Client: What is the starting design, and how does it sit?

Consultant: It is a nanobody against a two-component system response regulator, possibly just one domain of that protein. Every structure and binding effect here is predicted by computation, not measured.

Client: These are the sequences, numbered sequentially along each chain, without antibody numbering.

Target: MFEKKPVVGCVKKTVLVVDDEPDILTTVSEILEMNDYIVFTARNGNECLEKLEDLTPDLILLDVMMPGITTKEILDEMDQDEKLEKTKVIFLTAVGLTEAEKEHLLARKHVVDFIQKPFDVDDLIKRIKSAVG

Starting nanobody: QVQLVETGGGLVQAGGSLRLSCAASGNISRIRSMGWFRQAPGKQRELVAAILSNGITVYADSVKGRFTISRDNTKGSVYLQMNSLKPEDTAVYYCAAVVRLPDGSTLAYWGRGTQVTVSS

Modelled complex:
Amino acid sequence: MFEKKPVVGCVKKTVLVVDDEPDILTTVSEILEMNDYIVFTARNGNECLEKLEDLTPDLILLDVMMPGITTKEILDEMDQDEKLEKTKVIFLTAVGLTEAEKEHLLARKHVVDFIQKPFDVDDLIKRIKSAVG
Amino acid sequence: QVQLVETGGGLVQAGGSLRLSCAASGNISRIRSMGWFRQAPGKQRELVAAILSNGITVYADSVKGRFTISRDNTKGSVYLQMNSLKPEDTAVYYCAAVVRLPDGSTLAYWGRGTQVTVSS
């Protein structure tokens, strides 16, 4: 029995996962679906921007090292889009960023955290809940 | 629709073992992934282990090396072998399954839970 009492304001948060590795997309999306998130995926930066034309997610999990459109380009497009004003970004990264690179990205309006791959699934869920609930 | 029933919970001494079972029934051919969650009194429900649609297994750090998830796709069953149990593993354990619905959307189904109590 997992239903207790009515929960006021229980609205499922929406997460867009952007990564070119199919196993990462499957793992993250299915874990988040089990944790009551609505999940969309994109395989590259172009797909990400296409989805953002119609989707206003609460959070984007964004791989730092994707081929094609850069993370900077994605953040620049988000900065110019009023409907994405409250959308948050957490970076997923396989490689260590320098402290200067981290500081530069964290200065961006939407960026709230970094998660290094490989990640602990419990830590991933906790950081996502901390960012968007 | 899918129904999930957990069995195998109980009282065990610290250091002991338990094996949880979850039997799925109904439209089990649509189950894409299954997993185990737990909830201790006053705490948020947390993921313990999952088997994903691509066969990858995922574990919470707190249980890695002690717990093993396995699945029998022919029976729609998932199991959790829990070894080296600690008092902090005390919780109600829930089975969950993510199902793809006919309209292409996904939905999580949950069992009623089974109590695991680890005494010191």

Consultant: The nanobody meets a largely helical, acidic surface. Its R32 forms salt bridges with target E30 and E33, and its S53 hydrogen-bonds to E30. Binder F37, A50 and V98 gather around target M34, while binder L47 and V58 cover target I31 and V121.

Client: The first step is L52G, in CDR2. What happens?

Consultant: The design ranks far worse. L52 lies against target T27 and E30, and with glycine no reliable binding arrangement emerges. Losing the whole side chain and loosening the backbone may both contribute.

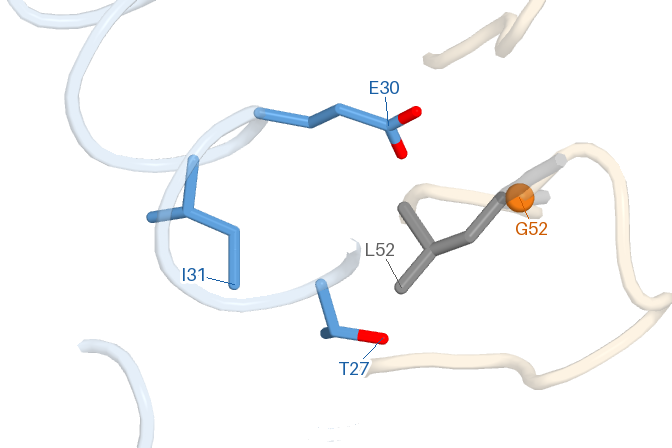
L52G near target T27, E30 and I31, with the old side chain gray, the new one orange and target residues blue. Dashes in these pictures mark polar contacts in a single prediction; the text follows the consensus of the predictions, so the two can differ.

Client: What about S53K/Y59P, both in CDR2?

Consultant: By the model, this is far less likely to bind. S53 holds target E30 through backbone and side-chain hydrogen bonds, while Y59 only grazes target D120. The variant cannot be placed with confidence, and either mutation could be responsible.

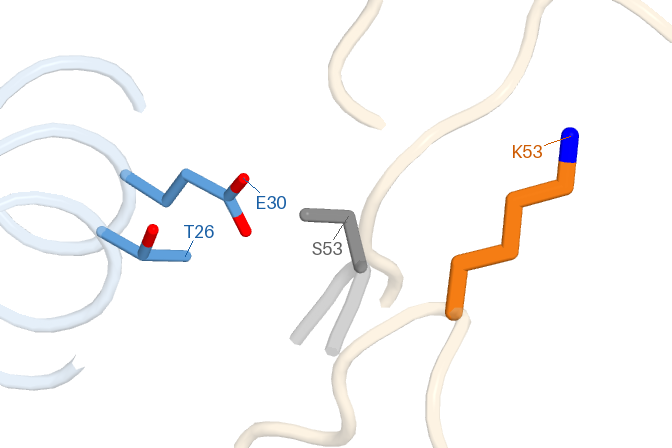
S53K near target T26 and E30, with the variant laid onto the earlier pose.

Client: And R32F/S53T/Y59F, across CDR1 and CDR2?

Consultant: The modelled interface deteriorates sharply, leaving no dependable pose. Phenylalanine cannot replace R32's salt bridges to target E30 and E33, and threonine may disturb S53's hydrogen bonds, but the three effects cannot be separated.

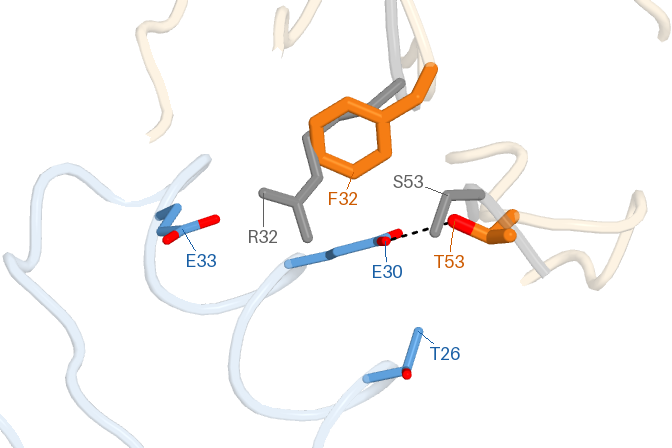
R32F and S53T near target T26, E30 and E33.

Client: How does V98F, in CDR3, fare?

Consultant: It ranks better and becomes the parent sequence. Like valine, phenylalanine contacts target M34, but the pose shifts and binder L52 now reaches M34 too. Fuller burial of that hydrophobic methionine is a plausible reason.

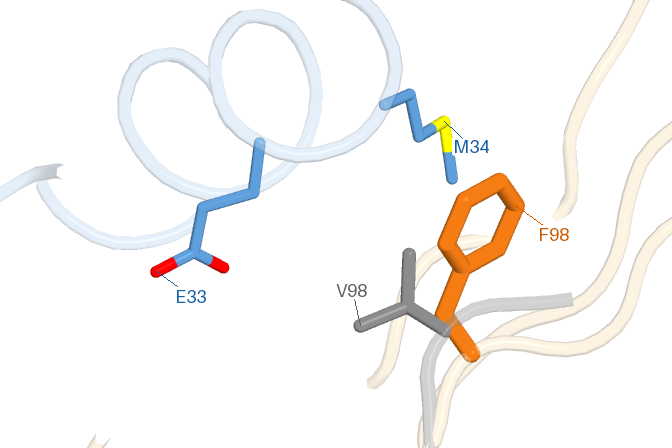
V98F near target E33 and M34.

Client: What does S33A do in CDR1?

Consultant: It ranks far worse. Serine and alanine both just brush target E30 and M34, so local contacts explain little. The pose moves, however, and binder N54 loses a hydrogen bond to target D23.

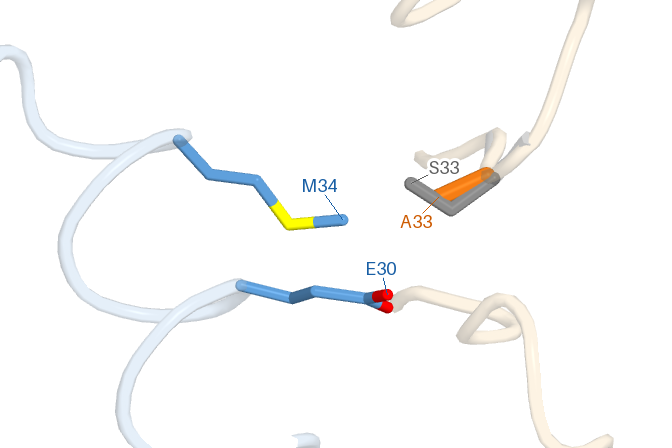
S33A near target E30 and M34, with the old binder laid onto the new pose.

Client: How about A50N/S53E/F98Y, in CDR2 and CDR3?

Consultant: The modelled interface deteriorates badly, and the placement becomes uncertain. Two nonpolar neighbors of target M34 gain polar groups, and a negative charge replaces the serine bonded to target E30. Any of these could hurt.

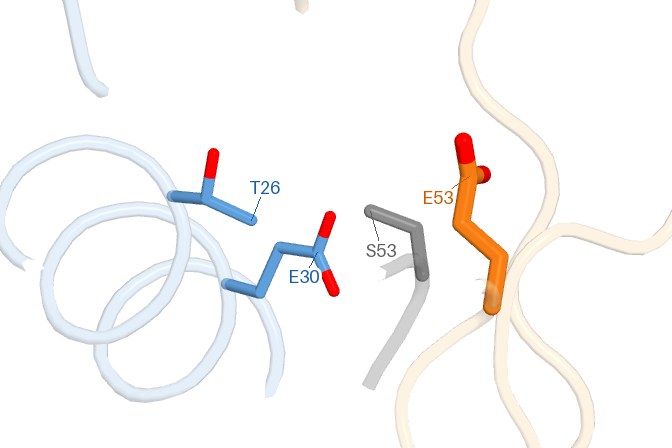
S53E near target T26 and E30, with the variant laid onto the earlier pose.

Client: What if S33A is paired with a CDR3 mutation, as S33A/A96Q?

Consultant: The pair ranks worse than the parent sequence. Q96 reaches target M34, where alanine has no steady contact, and binder F98 gains target E33. But binder L52 leaves M34, and hydrogen bonds from binder N54 to D23 and binder T106 to E33 disappear, apparently outweighing the gains.

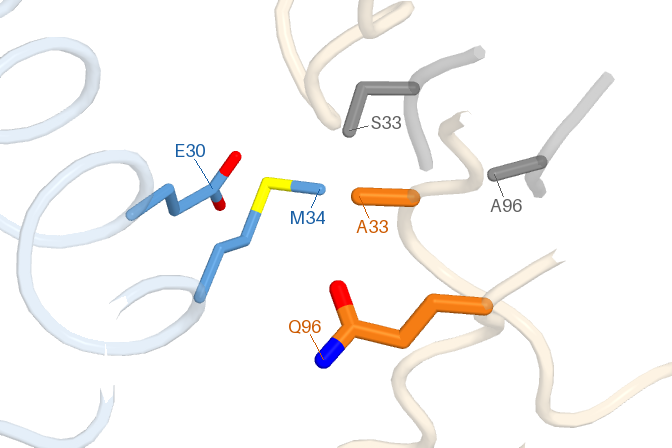
S33A and A96Q near target E30 and M34.

Client: And L52A?

Consultant: That is much less likely to bind, by the model. Leucine spans target T27, E30 and M34, whereas alanine only skims the first two. The pose shifts, and a new hydrogen bond from binder N54 to T27 seems insufficient compensation.

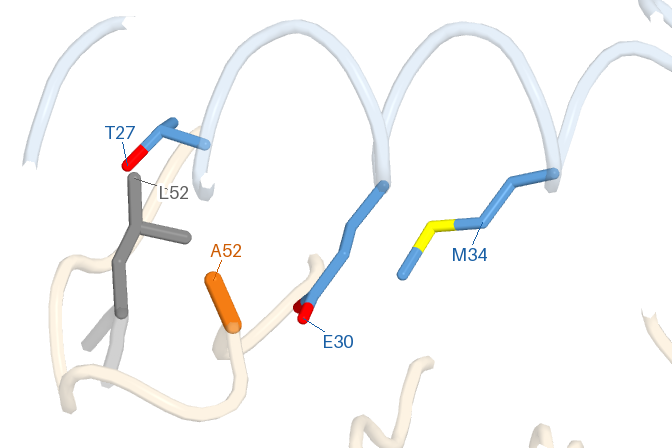
L52A near target T27, E30 and M34.

Client: What comes of L52A/A96Q/F98L?

Consultant: The modelled interface improves, making this the parent sequence. A52 rests against target T27. Q96 contacts target M34 and hydrogen-bonds to its backbone, and L98 spreads across target E30, E33 and M34. Binder N54 gains hydrogen bonds to T27 and the D23 backbone, although binder T106 loses its bond to E33. The CDR3 residues may cover what leucine 52 vacates, but no single mutation can take the credit.

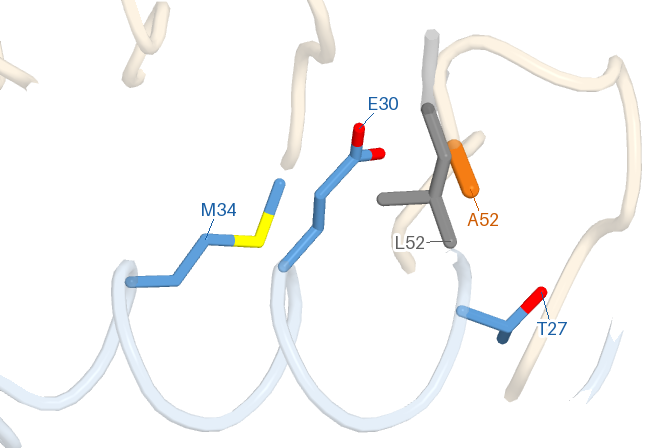
L52A near target T27, E30 and M34.

Client: What about S33A/A108P, in CDR1 and CDR3?

Consultant: This ranks better and is carried forward. A33 lies against target E30, as serine does in the parent sequence. P108 lightly meets target D36, where alanine has no steady contact, and binder F37 gains target N35. Proline may steady the loop, though its effect is not isolated. The cost of S33A seems to depend on its surroundings.

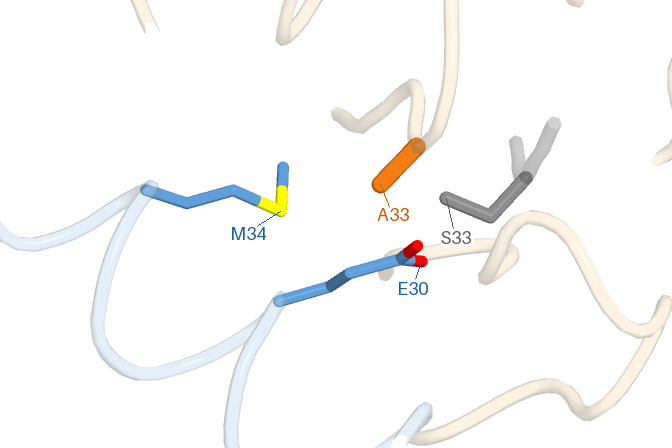
S33A near target E30 and M34.

Client: How does Q96F/Y109Q, both in CDR3, compare?

Consultant: It ranks far worse. F96 still touches target M34 but cannot make glutamine's hydrogen bond to the backbone. Neither residue at binder position 109 steadily contacts the target. Binder K64 gains target D120, but binder R32 loses its salt bridge to E30. The lost polar links are the likely cost.

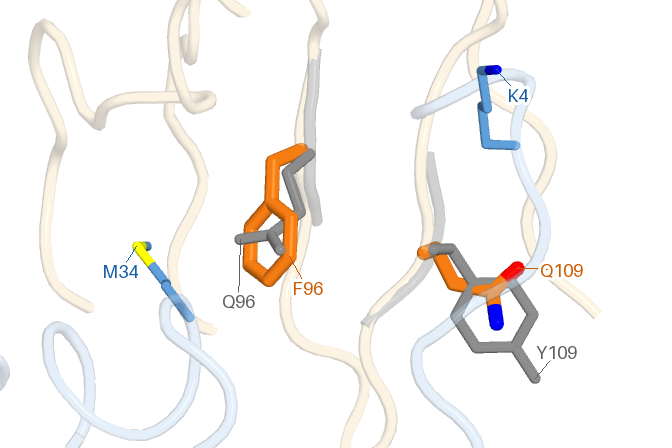
Q96F and Y109Q with target K4 and M34.

Client: And A33Y/A52G?

Consultant: The modelled interface deteriorates severely, with no trustworthy pose. The alanines sit against target E30 and T27, respectively. Tyrosine may crowd the first spot, while glycine may leave the second empty.

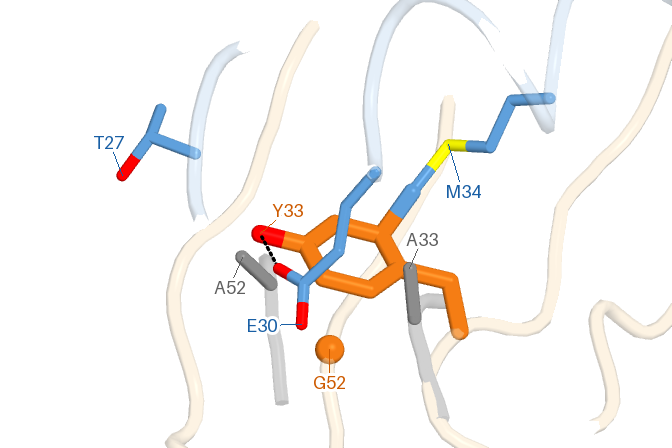
A33Y and A52G near target T27, E30 and M34.

Client: What does Q96M/P108I give?

Consultant: A design less likely to bind, by the model. Both new side chains touch target M34, but Q96's hydrogen bond to its backbone goes, as does binder F37's contact with target N35. Extra hydrophobic contact apparently cannot replace them.

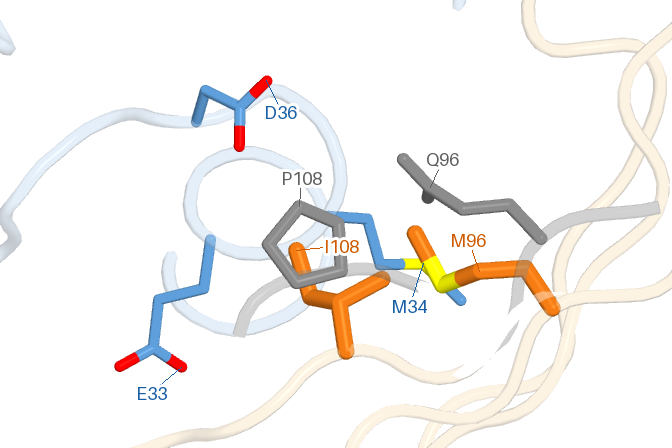
P108I and Q96M near target E33, M34 and D36.

Client: How about A33N/S53K/I56N, in CDR1 and CDR2?

Consultant: It ranks far worse. The original residues engage target E30 and D23, but the pose shifts and none of the replacements keeps a steady contact. Binder R32, F37 and A52 also lose their links to target E30, N35 and T27. Lysine's charge might seem to suit an acidic surface, yet it finds no partner here.

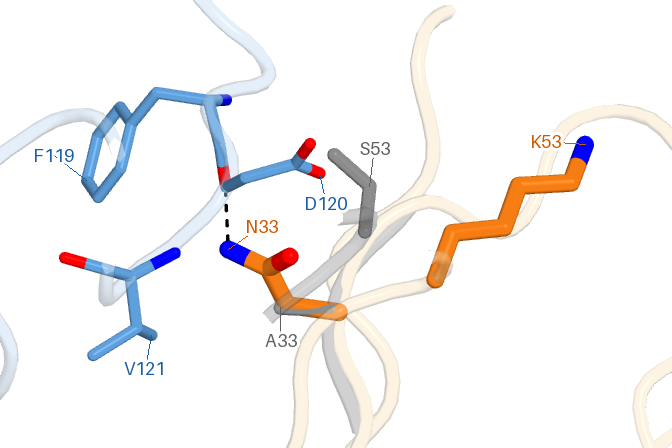
A33N and S53K with target F119, D120 and V121, the old binder laid onto the new pose.

Client: And T106P, in CDR3?

Consultant: The ranking is essentially unchanged, so the parent sequence stays. Proline lies against target E33 just as threonine does, suggesting that the hydroxyl is dispensable in this design.

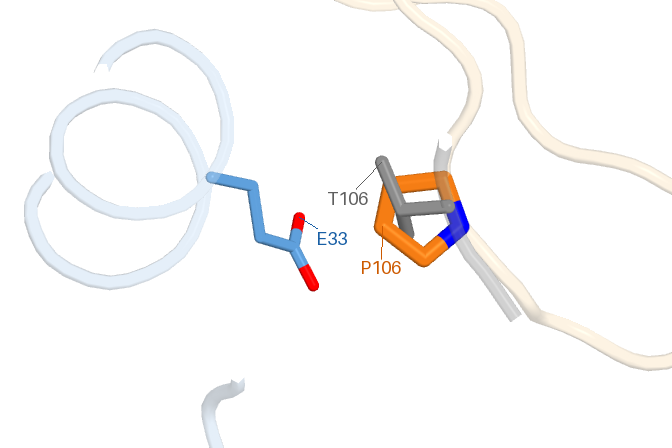
T106P near target E33.

Client: Which design is best overall?

Consultant: The one carrying S33A/L52A/A96Q/V98L/A108P relative to the start. It ranks far better than the starting design, and its interface is confidently predicted.

Final nanobody: QVQLVETGGGLVQAGGSLRLSCAASGNISRIRAMGWFRQAPGKQRELVAAIASNGITVYADSVKGRFTISRDNTKGSVYLQMNSLKPEDTAVYYCQALVRLPDGSTLPYWGRGTQVTVSS

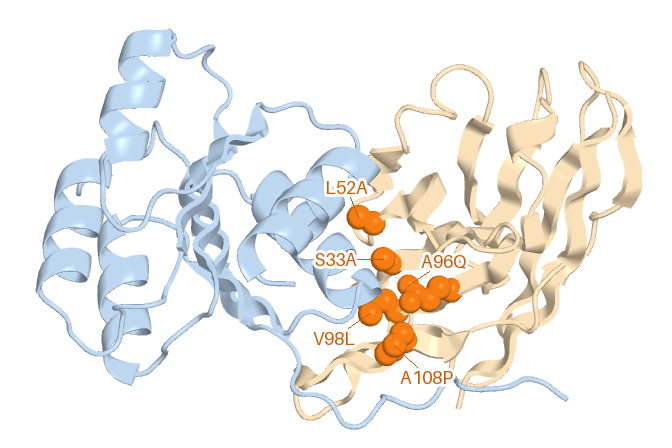
The final complex, with the target pale blue, the binder pale orange and side chains differing from the start as orange spheres.

Client: So what does this target want from a binder?

Consultant: The predictions favor polar partners for target E30: binder R32 for a salt bridge and S53 for hydrogen bonds, with N54 bonding to nearby D23 and T27. Around target M34, they favor nonpolar F37, A50 and L98, plus Q96, which reaches its backbone. Binder L47 and V58 provide hydrophobic cover for target V121, and K64 pairs with D120, although no step mutates these three.

Alanine suits binder positions 33 and 52 only in combination with other mutations, as each ranks far worse alone. The predictions argue against glycine at 52, larger residues at 33, replacing S53, or trading Q96 for a purely hydrophobic side chain, though most of that evidence comes from combined mutations.